# Fitting an antibody to an Activator of Hsp90 ATPase 1 family protein

The surface our antibody Fv covers is a patch of aromatic side chains bordered by acidic loops and a helix. It belongs to an Activator of Hsp90 ATPase 1 family protein from Rhodobacterales. Every structure and outcome here is computed, and nothing is measured.

Target: MVDETHTGRLEIQRRYPHPVDRVFQAWTDAEHVKPWWGPADFTATQFENDFREGGAWRAVIVGPDGHSYGQSGRYTRIEANRLIAFTFRWDEDDAPDTEITVGFAPEGDRTLVTFRQSPFRDDESRTSHEAGWRECLDRLGARLGEGRR

Starting antibody: VH: EVQLQESGPSLVKPSQTLSLTCSVTGDSSIRDKWSWIRKFPGNKLEYMGYIAFAGLKNYHPSLKSRISITRDTSKNQYYLQLNSVTTEDTATYYCARDILEYWGQGTSVTVSS VL: DIVLTQSPATLSVTPGDSVSLSCRASQSVSNYLHWYQQKSHESPRLLIKYVSQSVSGIPSRFSGSGSGTDFTLSINSVETEDFGMYFCQQSGSKSETFGGGTKLEIK

This is the structural model for those sequences.
């Protein structure tokens, strides 16, 4: 069987007024990731990762309803200050894994982050993930601003 | 402000599929949780299930084999399908949003020959 | 499933009385316990969220307390519009459940 289609992919770009090594570092250690991980009004109550190619990661986020949503995956590629790639799944869902890439590009004293995820089974899934990640990446920006002094 | 309105048949025959629509007007968010609840004769409430952000779903264990909750964000509509109904599925059906702050008016469904 | 047991099943009071409604969970739900009112011919209405947090548009005579497995809804000086059914609901598990309800009626 030949899979000639997939429903979609998402791409989000954000420019942070911080140097690339600082923005990259926010993705590397669970202690640094956990505070900004998840959509608005969600709290990551767990985040664990073995930050290396082939290393596993997992998280639990809790929404306003009090429900826990488990996430997990594995790092597939890490290039310091340039790229983090990892797989993503919801633990409660039978959907196939997606792949996420986070690209980091210095722009003077600023950093351009390019977030990509694919493949999604349908447009509803793609759209809802994009909304969640946009909020999550805004939280990253707010977190970085707290320490910009 | 958000308003919810259920629609669908008021009478369904046993063994058929009950299909209900929740139409939402006003502000809606893709990350909200949208729930279906039913009230049986005798004032018992049952939380049937939900569709949440990222399309994640959860169903009451007793219904899992025959329930489906879906959505169409382009129409701002949420759907309940309940297969193989029996007279025990006779109830008033409600849709509601996140921590059940907003409720529709409810729609009465009778399952009868 | 987490069972929520509400007591009493029926509470008869005179307007002006202050009352307390009980909800007990079969296991801890942390602070994910919410209270609803349902009057005749109406949909349920959220009164209190997260045990004790106020909800916009709800009179201040409604308050909630408790933790873990034991929760209370208090109505200070019951008014005639308060008669009806009261339900607790937990969202601490994905199999969310409602209590069996307490009917508040005029004495």
């Amino acid at each position: 069987m030949v899979d000639e289609t997939h429903t979609g992919r998402l791409e989000i770009q954000r420019r942070y007024p911080h140097p690339v090594d600082r923005v990259f570092q926010a993705w590397t250690d669970a202690e640094h990731v956990k505070p900004w991980w998840g959509p608005a009004d969600f709290t990551a109550t767990q985040f664990e990762n073995d930050f290396r190619e082939g290393g596993a990661w997992r998280a639990v986020i809790v929404g306003p309803d009090g429900h826990s949503y488990g996430q997990s995956g594995r790092y597939t590629r890490i290039e310091a200050n340039r790229l983090i790639a990892f797989t993503f799944r919801w633990d409660e869902d039978d959907a196939p894994d997606t792949e996420i890439t986070v690209g980091f590009a210095p722009e003077g004293d600023r950093t351009l982050v390019t977030f990509r995820q694919s493949p999604f089974r349908d447009d509803e899934s793609r759209t809802s993930h994009e909304a969640g990640w946009r909020e999550c990446l805004d939280r990253l920006g707010a977190r970085l601003g707290e320490g910009r002094r | 402000e958000v308003q919810l309105q259920e629609s669908g048949p008021s009478l369904v025959k046993p063994s058929q599929t009950l299909s209900l629509t929740c139409s939402v007007t006003g502000d809606s968010s893709i990350r909200d949780k949208w729930s279906w609840i039913r009230k049986f004769p005798g004032n018992k409430l049952e939380y049937m299930g939900y569709i949440a952000f990222a399309g994640l779903k959860n169903y009451h264990p007793s219904l899992k084999s025959r329930i489906s909750i879906t959505r169409d964000t382009s129409k701002n509509q949420y759907y309940l399908q309940l297969n193989s109904v029996t007279t025990e599925d006779t109830a008033t059906y409600y849709c509601a949003r996140d921590i059940l702050e907003y409720w529709g008016q409810g729609t009465s469904v009778t399952v009868s020959s | 499933d987490i069972v929520l047991t509400q007591s009493p099943a029926t509470l008869s009071v005179t307007p002006g009385d202050s009352v307390s409604l009980s909800c007990r969970a079969s296991q801890s739900v942390s602070n994910y316990l919410h209270w609803y009112q349902q009057k005749s011919h109406e949909s349920p209405r959220l009164l209190i969220k997260y045990v004790s947090q106020s909800v916009s548009g709800i009179p201040s005579r409604f308050s909630g307390s408790g933790s873990g497995t034991d929760f209370t809804l208090s109505i200070n000086s019951v008014e005639t519009e308060d008669f009806g059914m009261y339900f607790c609901q937990q969202s601490g598990s994905k199999s969310e459940t409602f209590g069996g309800g307490t009917k508040l009626e005029i004495k």

Numbering is sequential along each chain. Antibody residues are marked heavy or light, and all others are the target's. Each mutant is compared with the parent sequence, the best design so far.

## Mutant 1

Q: Heavy Ile99 rests against Asp65, light Val55 has no steady partner, and light Lys94 contacts His67, Ser68 and Glu92. Does heavy Ile99→Met with light Val55→Glu and Lys94→Arg outperform the parent sequence in predicted binding?

A: No, it underperforms. No reliable pose emerges, so the cause stays unclear.

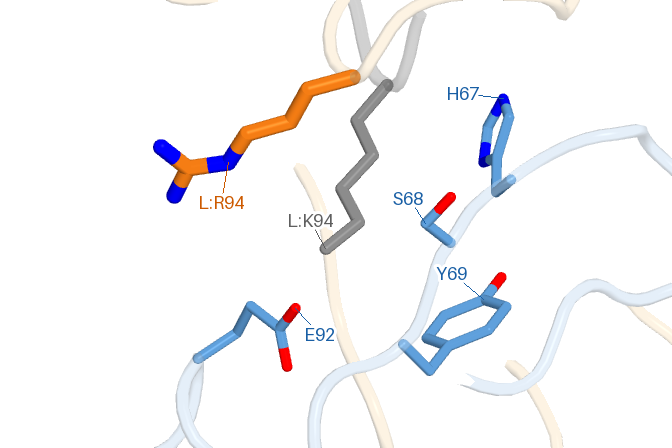
Light Lys94→Arg, overlaid on the parent pose near His67, Ser68 and Glu92, with the old side chain gray, the new orange and the target blue. Only one of the repeated predictions is pictured each time, with dashes for its possible hydrogen bonds; the text counts only contacts that most of the models share.

## Mutant 2

Q: Heavy Arg31 pairs with Asp41 and Glu135, heavy Asp32 has no steady partner, and heavy Phe53 lies against Pro39, Phe42, Ile61, Tyr69 and Trp90. Do heavy Arg31→Lys, Asp32→Tyr and Phe53→Val tighten or loosen the modelled complex?

A: They tighten it greatly, and this becomes the parent sequence. The pose shifts. Heavy Lys31 keeps both salt bridges and adds Phe42, Pro64 and a hydrogen bond to the Ala40 backbone. Heavy Tyr32 covers Pro64 and Asp65, while heavy Val53 retains the three aromatics. Shedding an acid and some bulk may allow closer seating, though no single mutation can be credited.

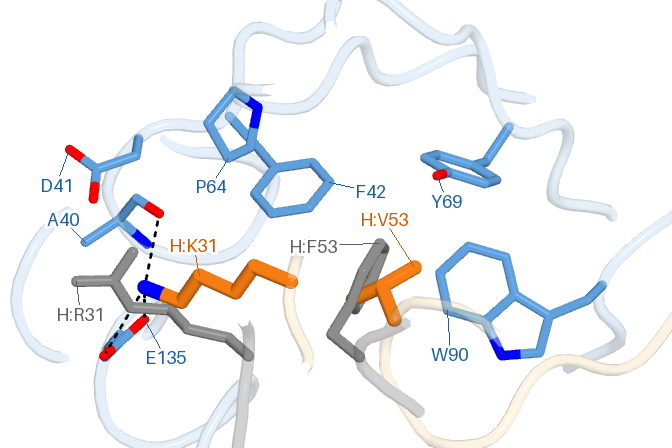
Heavy Arg31→Lys and Phe53→Val among Asp41, Phe42, Tyr69, Trp90 and Glu135.

## Mutant 3

Q: Heavy Tyr50 grazes Tyr69 and Glu92, heavy Ala54 meets Trp90 and His129, and heavy Leu56 lies on Tyr69 and Trp90. Are heavy Tyr50→Asn, Ala54→Val and Leu56→Phe bad news for predicted binding?

A: Yes, it suffers badly. Heavy Asn50 finds no steady partner and heavy Val54 loses His129, although heavy Phe56 adds Glu92 and Asp93. The extra bulk may drive the accompanying shift, which pulls heavy Lys31 off Ala40, Phe42 and Pro64.

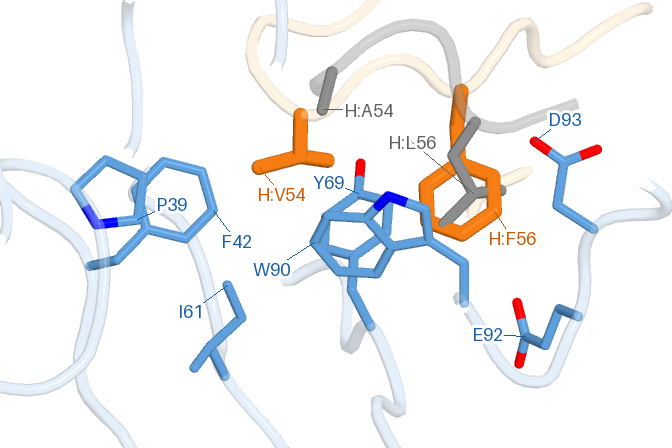
Heavy Ala54→Val and Leu56→Phe near Tyr69, Trp90, Glu92 and Asp93.

## Mutant 4

Q: The backbone of heavy Lys57 hydrogen-bonds to Asp93. Does heavy Lys57→Thr make the modelled antibody stick better?

A: No, predicted binding is far worse, with no dependable pose. Threonine could make the same backbone bond, so the loss may concern positive charge beside an acidic loop.

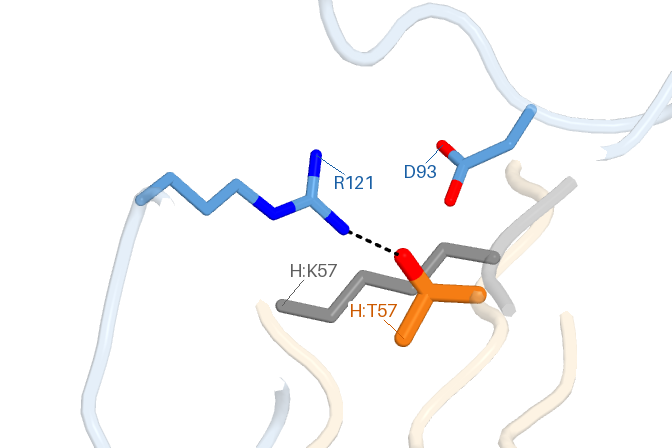
Heavy Lys57→Thr near Asp93 and Arg121.

## Mutant 5

Q: Heavy Lys33 lies on His67 and bonds through its backbone to Asp65. Light Tyr32 brushes Ser68, and light Tyr50 bonds to the Gly66 backbone. Does heavy Lys33→Phe with light Tyr32→His and Tyr50→Leu damage the predicted interface?

A: Yes, severely, and the model cannot place the antibody with confidence. Losing a positive charge near Asp65 is one possible cause among three mutations.

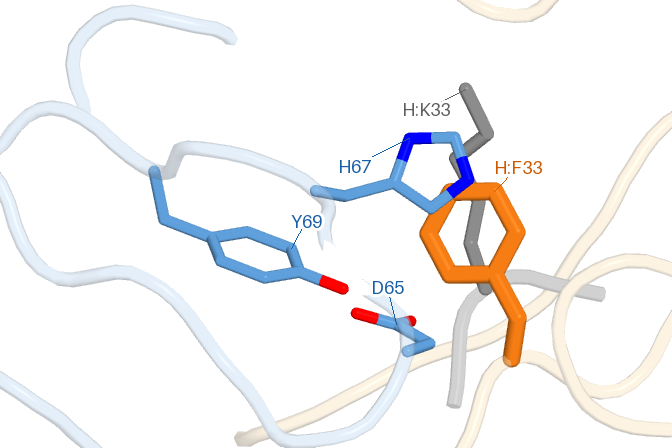
Heavy Lys33→Phe beside Asp65, His67 and Tyr69.

## Mutant 6

Q: Heavy Tyr32 covers Pro64 and Asp65, heavy Leu56 covers Tyr69 and Trp90, and heavy Lys57 bonds to Asp93. Does combining heavy Tyr32→Phe, Leu56→Phe and Lys57→Ala beat the parent sequence in predicted binding?

A: No, it falls far short and yields no trustworthy pose. Removing heavy Lys57 may be enough, as in mutant 4.

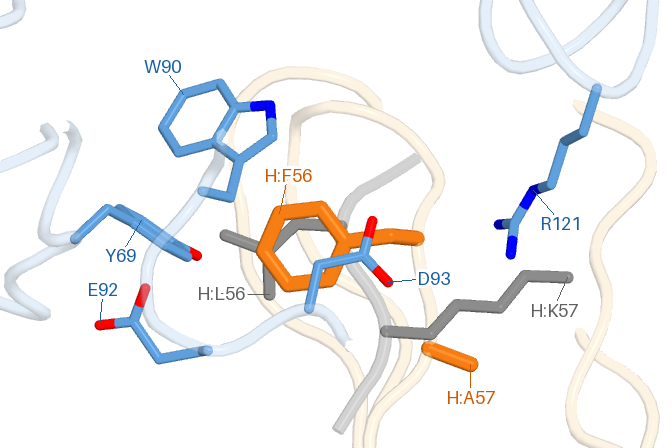
Heavy Leu56→Phe and Lys57→Ala near Tyr69, Trp90 and Asp93.

## Mutant 7

Q: Heavy Leu56 sits on the rings of Tyr69 and Trp90. Does heavy Leu56→Arg alone tighten or loosen the modelled complex?

A: It loosens it greatly, leaving the pose uncertain. Despite the acids nearby, this spot probably needs a compact hydrophobic side chain.

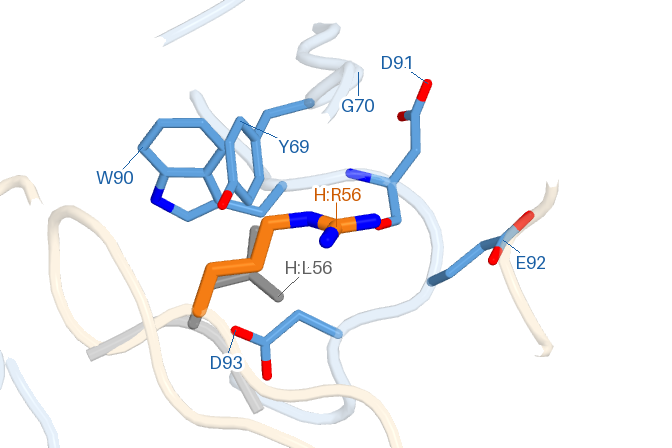
Heavy Leu56→Arg near Tyr69, Trp90, Glu92 and Asp93.

## Mutant 8

Q: Heavy Gly55 only skims Asp93, Glu124 and Ser128. Is heavy Gly55→Ala bad news for predicted binding?

A: No, binding is predicted to rise, and we carry this forward as the parent sequence. The new methyl rests against Glu124 and may also stiffen the loop. That apparently outweighs losing the backbone bonds from heavy Ala54 to His129 and heavy Lys57 to Asp93.

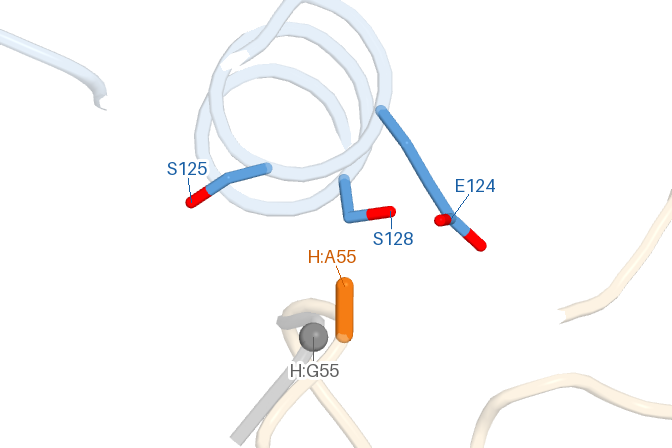
Heavy Gly55→Ala beside Glu124, Ser125 and Ser128.

## Mutant 9

Q: Heavy Lys31 engages Ala40, Phe42, Pro64 and Glu135, light Tyr50 bonds to the Gly66 backbone, and light Glu96 grazes His67. Does heavy Lys31→Arg with light Tyr50→Phe and Glu96→Val help the modelled antibody stick?

A: No, predicted binding worsens. Heavy Arg31 pairs with Asp41 and Glu135 but gives up Pro64 and the Ala40 hydrogen bond. Light Phe50 lacks the hydroxyl for Gly66, and light Val96 has no steady partner. Heavy Tyr32 and heavy Lys33 both lose contacts with Asp65, suggesting poorer seating on that loop.

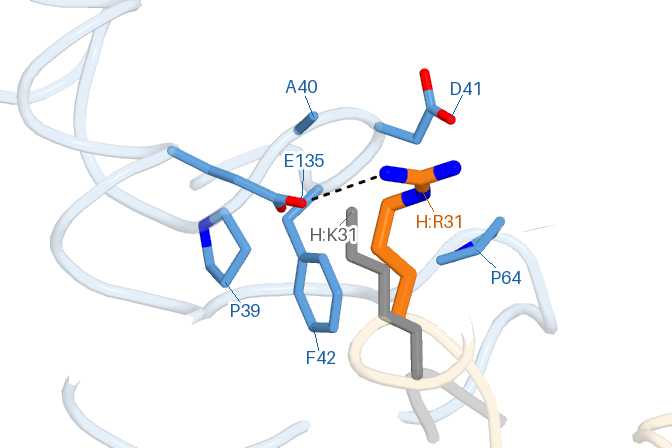
Heavy Lys31→Arg among Ala40, Asp41, Phe42, Pro64 and Glu135.

## Mutant 10

Q: Heavy Lys31 holds those same contacts, heavy Lys33 meets Asp65 and His67, and heavy Leu56 now spans Tyr69, Trp90, Glu92 and Asp93. Do heavy Lys31→Arg, Lys33→Arg and Leu56→Phe harm the predicted interface?

A: Yes, considerably. Both arginines keep the old contacts and add more, heavy Arg31 with Asp41 and heavy Arg33 with Tyr69. But heavy Phe56 leaves Trp90, and heavy Asn58 loses its bond to the Glu92 backbone. The phenylalanine is a suspect, though it is never tested alone.

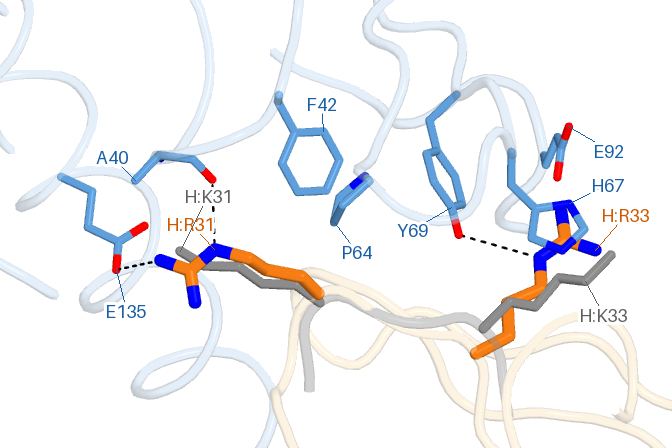
Heavy Lys31→Arg and Lys33→Arg near Phe42, His67, Tyr69 and Glu135.

## Mutant 11

Q: Light Lys94 hydrogen-bonds to the Asp91 backbone. Does light Lys94→Leu outperform the parent sequence in predicted binding?

A: No, it is on par, so the lysine stays. The leucine leans on Glu92, and that packing may offset the lost bond.

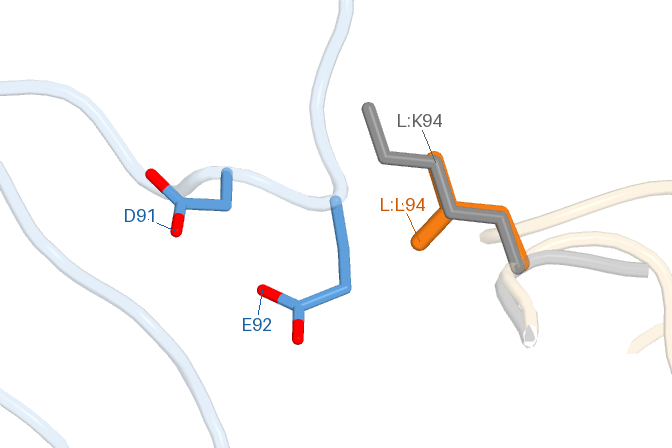
Light Lys94→Leu beside Asp91 and Glu92.

## Mutant 12

Q: Heavy Tyr32 covers Pro64 and Asp65, heavy Ala52 touches Tyr69, and heavy Val53 nestles among Phe42, Tyr69 and Trp90. Do heavy Tyr32→Val, Ala52→Tyr and Val53→Tyr tighten or loosen the modelled complex?

A: They loosen it sharply. Heavy Val32 has no steady partner, heavy Tyr52 adds Phe42 and Asp65, and heavy Tyr53 leaves Tyr69 and Trp90 for Ala131, Gly132 and Glu135. The pose shifts, and heavy Lys31 loses Phe42 and Pro64. Two new rings probably overfill the aromatic patch.

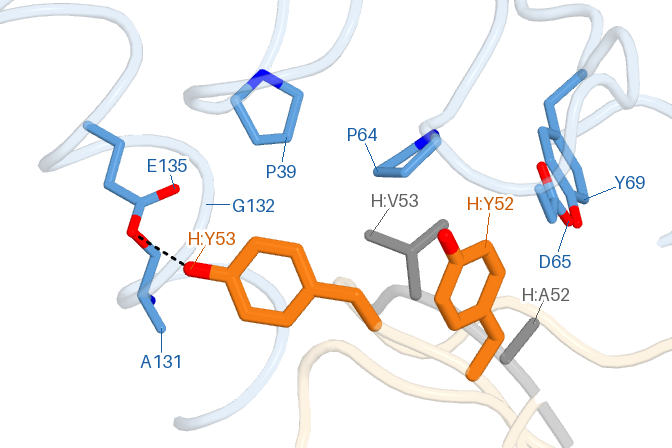
Heavy Val53→Tyr and Ala52→Tyr near Asp65, Tyr69, Ala131 and Glu135.

## Mutant 13

Q: Heavy Lys57 now only brushes Glu92 and Asp93. Is heavy Lys57→Tyr bad news for predicted binding?

A: Yes, it declines. The tyrosine merely grazes Glu92 and Arg121, while heavy Val53 loses Trp90, and heavy Leu56 and heavy Asn58 lose Glu92. As with threonine, the missing charge may matter even without close contact.

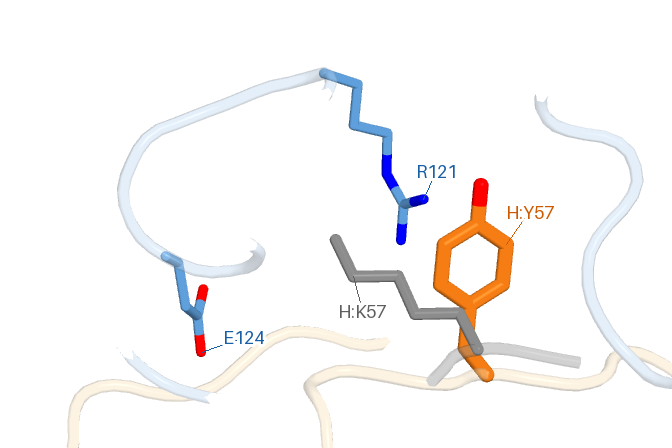
Heavy Lys57→Tyr near Arg121 and Glu124.

## Mutant 14

Q: Heavy Asp98 presses against the like-charged Asp65, light Tyr50 bonds to the Gly66 backbone, and light Glu96 grazes His67. Does heavy Asp98→Gly with light Tyr50→His and Glu96→Asp make the modelled antibody stick better?

A: Yes, predicted binding improves, and all three are kept. Heavy Gly98 and light His50 only skim Asp65 and Gly66 respectively, and light Asp96 has no steady partner. Elsewhere, heavy Lys57 pairs with Glu124, light Lys94 pairs with Asp94, and light Tyr32 bonds to Ser68. Relief of charge repulsion is a plausible reason, although that mutation is not isolated.

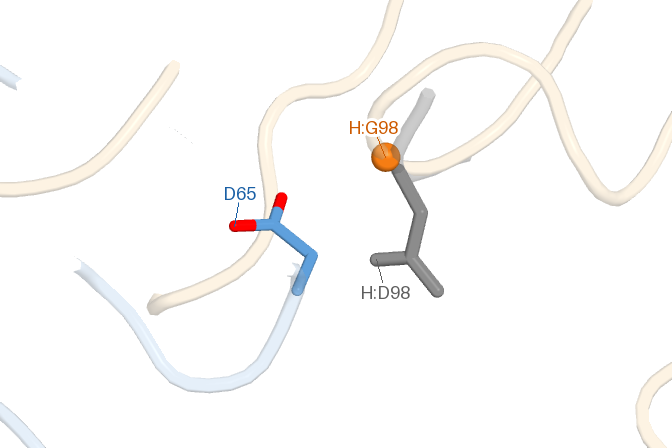
Heavy Asp98→Gly beside Asp65.

## What this target wants

The best design combines mutants 2, 8 and 14. Its predicted interface is confident and far better than the starting one.

Final antibody: VH: EVQLQESGPSLVKPSQTLSLTCSVTGDSSIKYKWSWIRKFPGNKLEYMGYIAVAALKNYHPSLKSRISITRDTSKNQYYLQLNSVTTEDTATYYCARGILEYWGQGTSVTVSS VL: DIVLTQSPATLSVTPGDSVSLSCRASQSVSNYLHWYQQKSHESPRLLIKHVSQSVSGIPSRFSGSGSGTDFTLSINSVETEDFGMYFCQQSGSKSDTFGGGTKLEIK

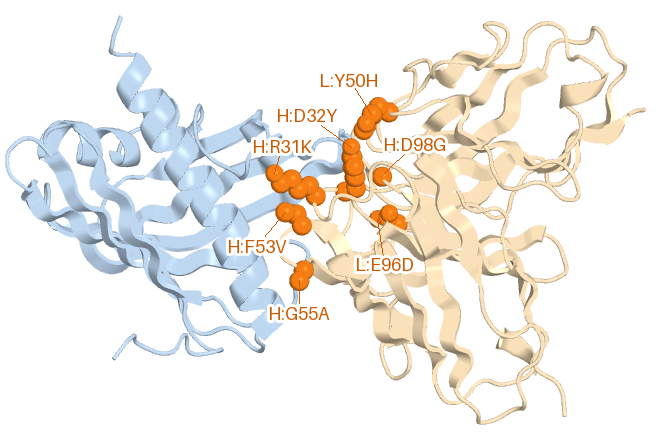
The final complex, with the target pale blue, the antibody pale orange and the side chains that differ from the start as orange spheres.

The predictions favor compact hydrophobic side chains in heavy CDR2 against Phe42, Tyr69 and Trp90: heavy Ala52, Val53, Ala54 and Leu56, with heavy Ala55 resting on Glu124. In heavy CDR1 they favor heavy Lys31 reaching Glu135, heavy Tyr32 over Pro64 and Asp65, and heavy Lys33 on His67, although these are only ever changed in groups.

Around the acidic rim, the models prefer positive charge, especially heavy Lys57, which joins heavy Arg71 at Glu124. Light position 94 accepts lysine or leucine. The predictions argue against arginine at heavy 56 and, less directly, against large rings at heavy 52, 53 and 56 and acids facing Asp65.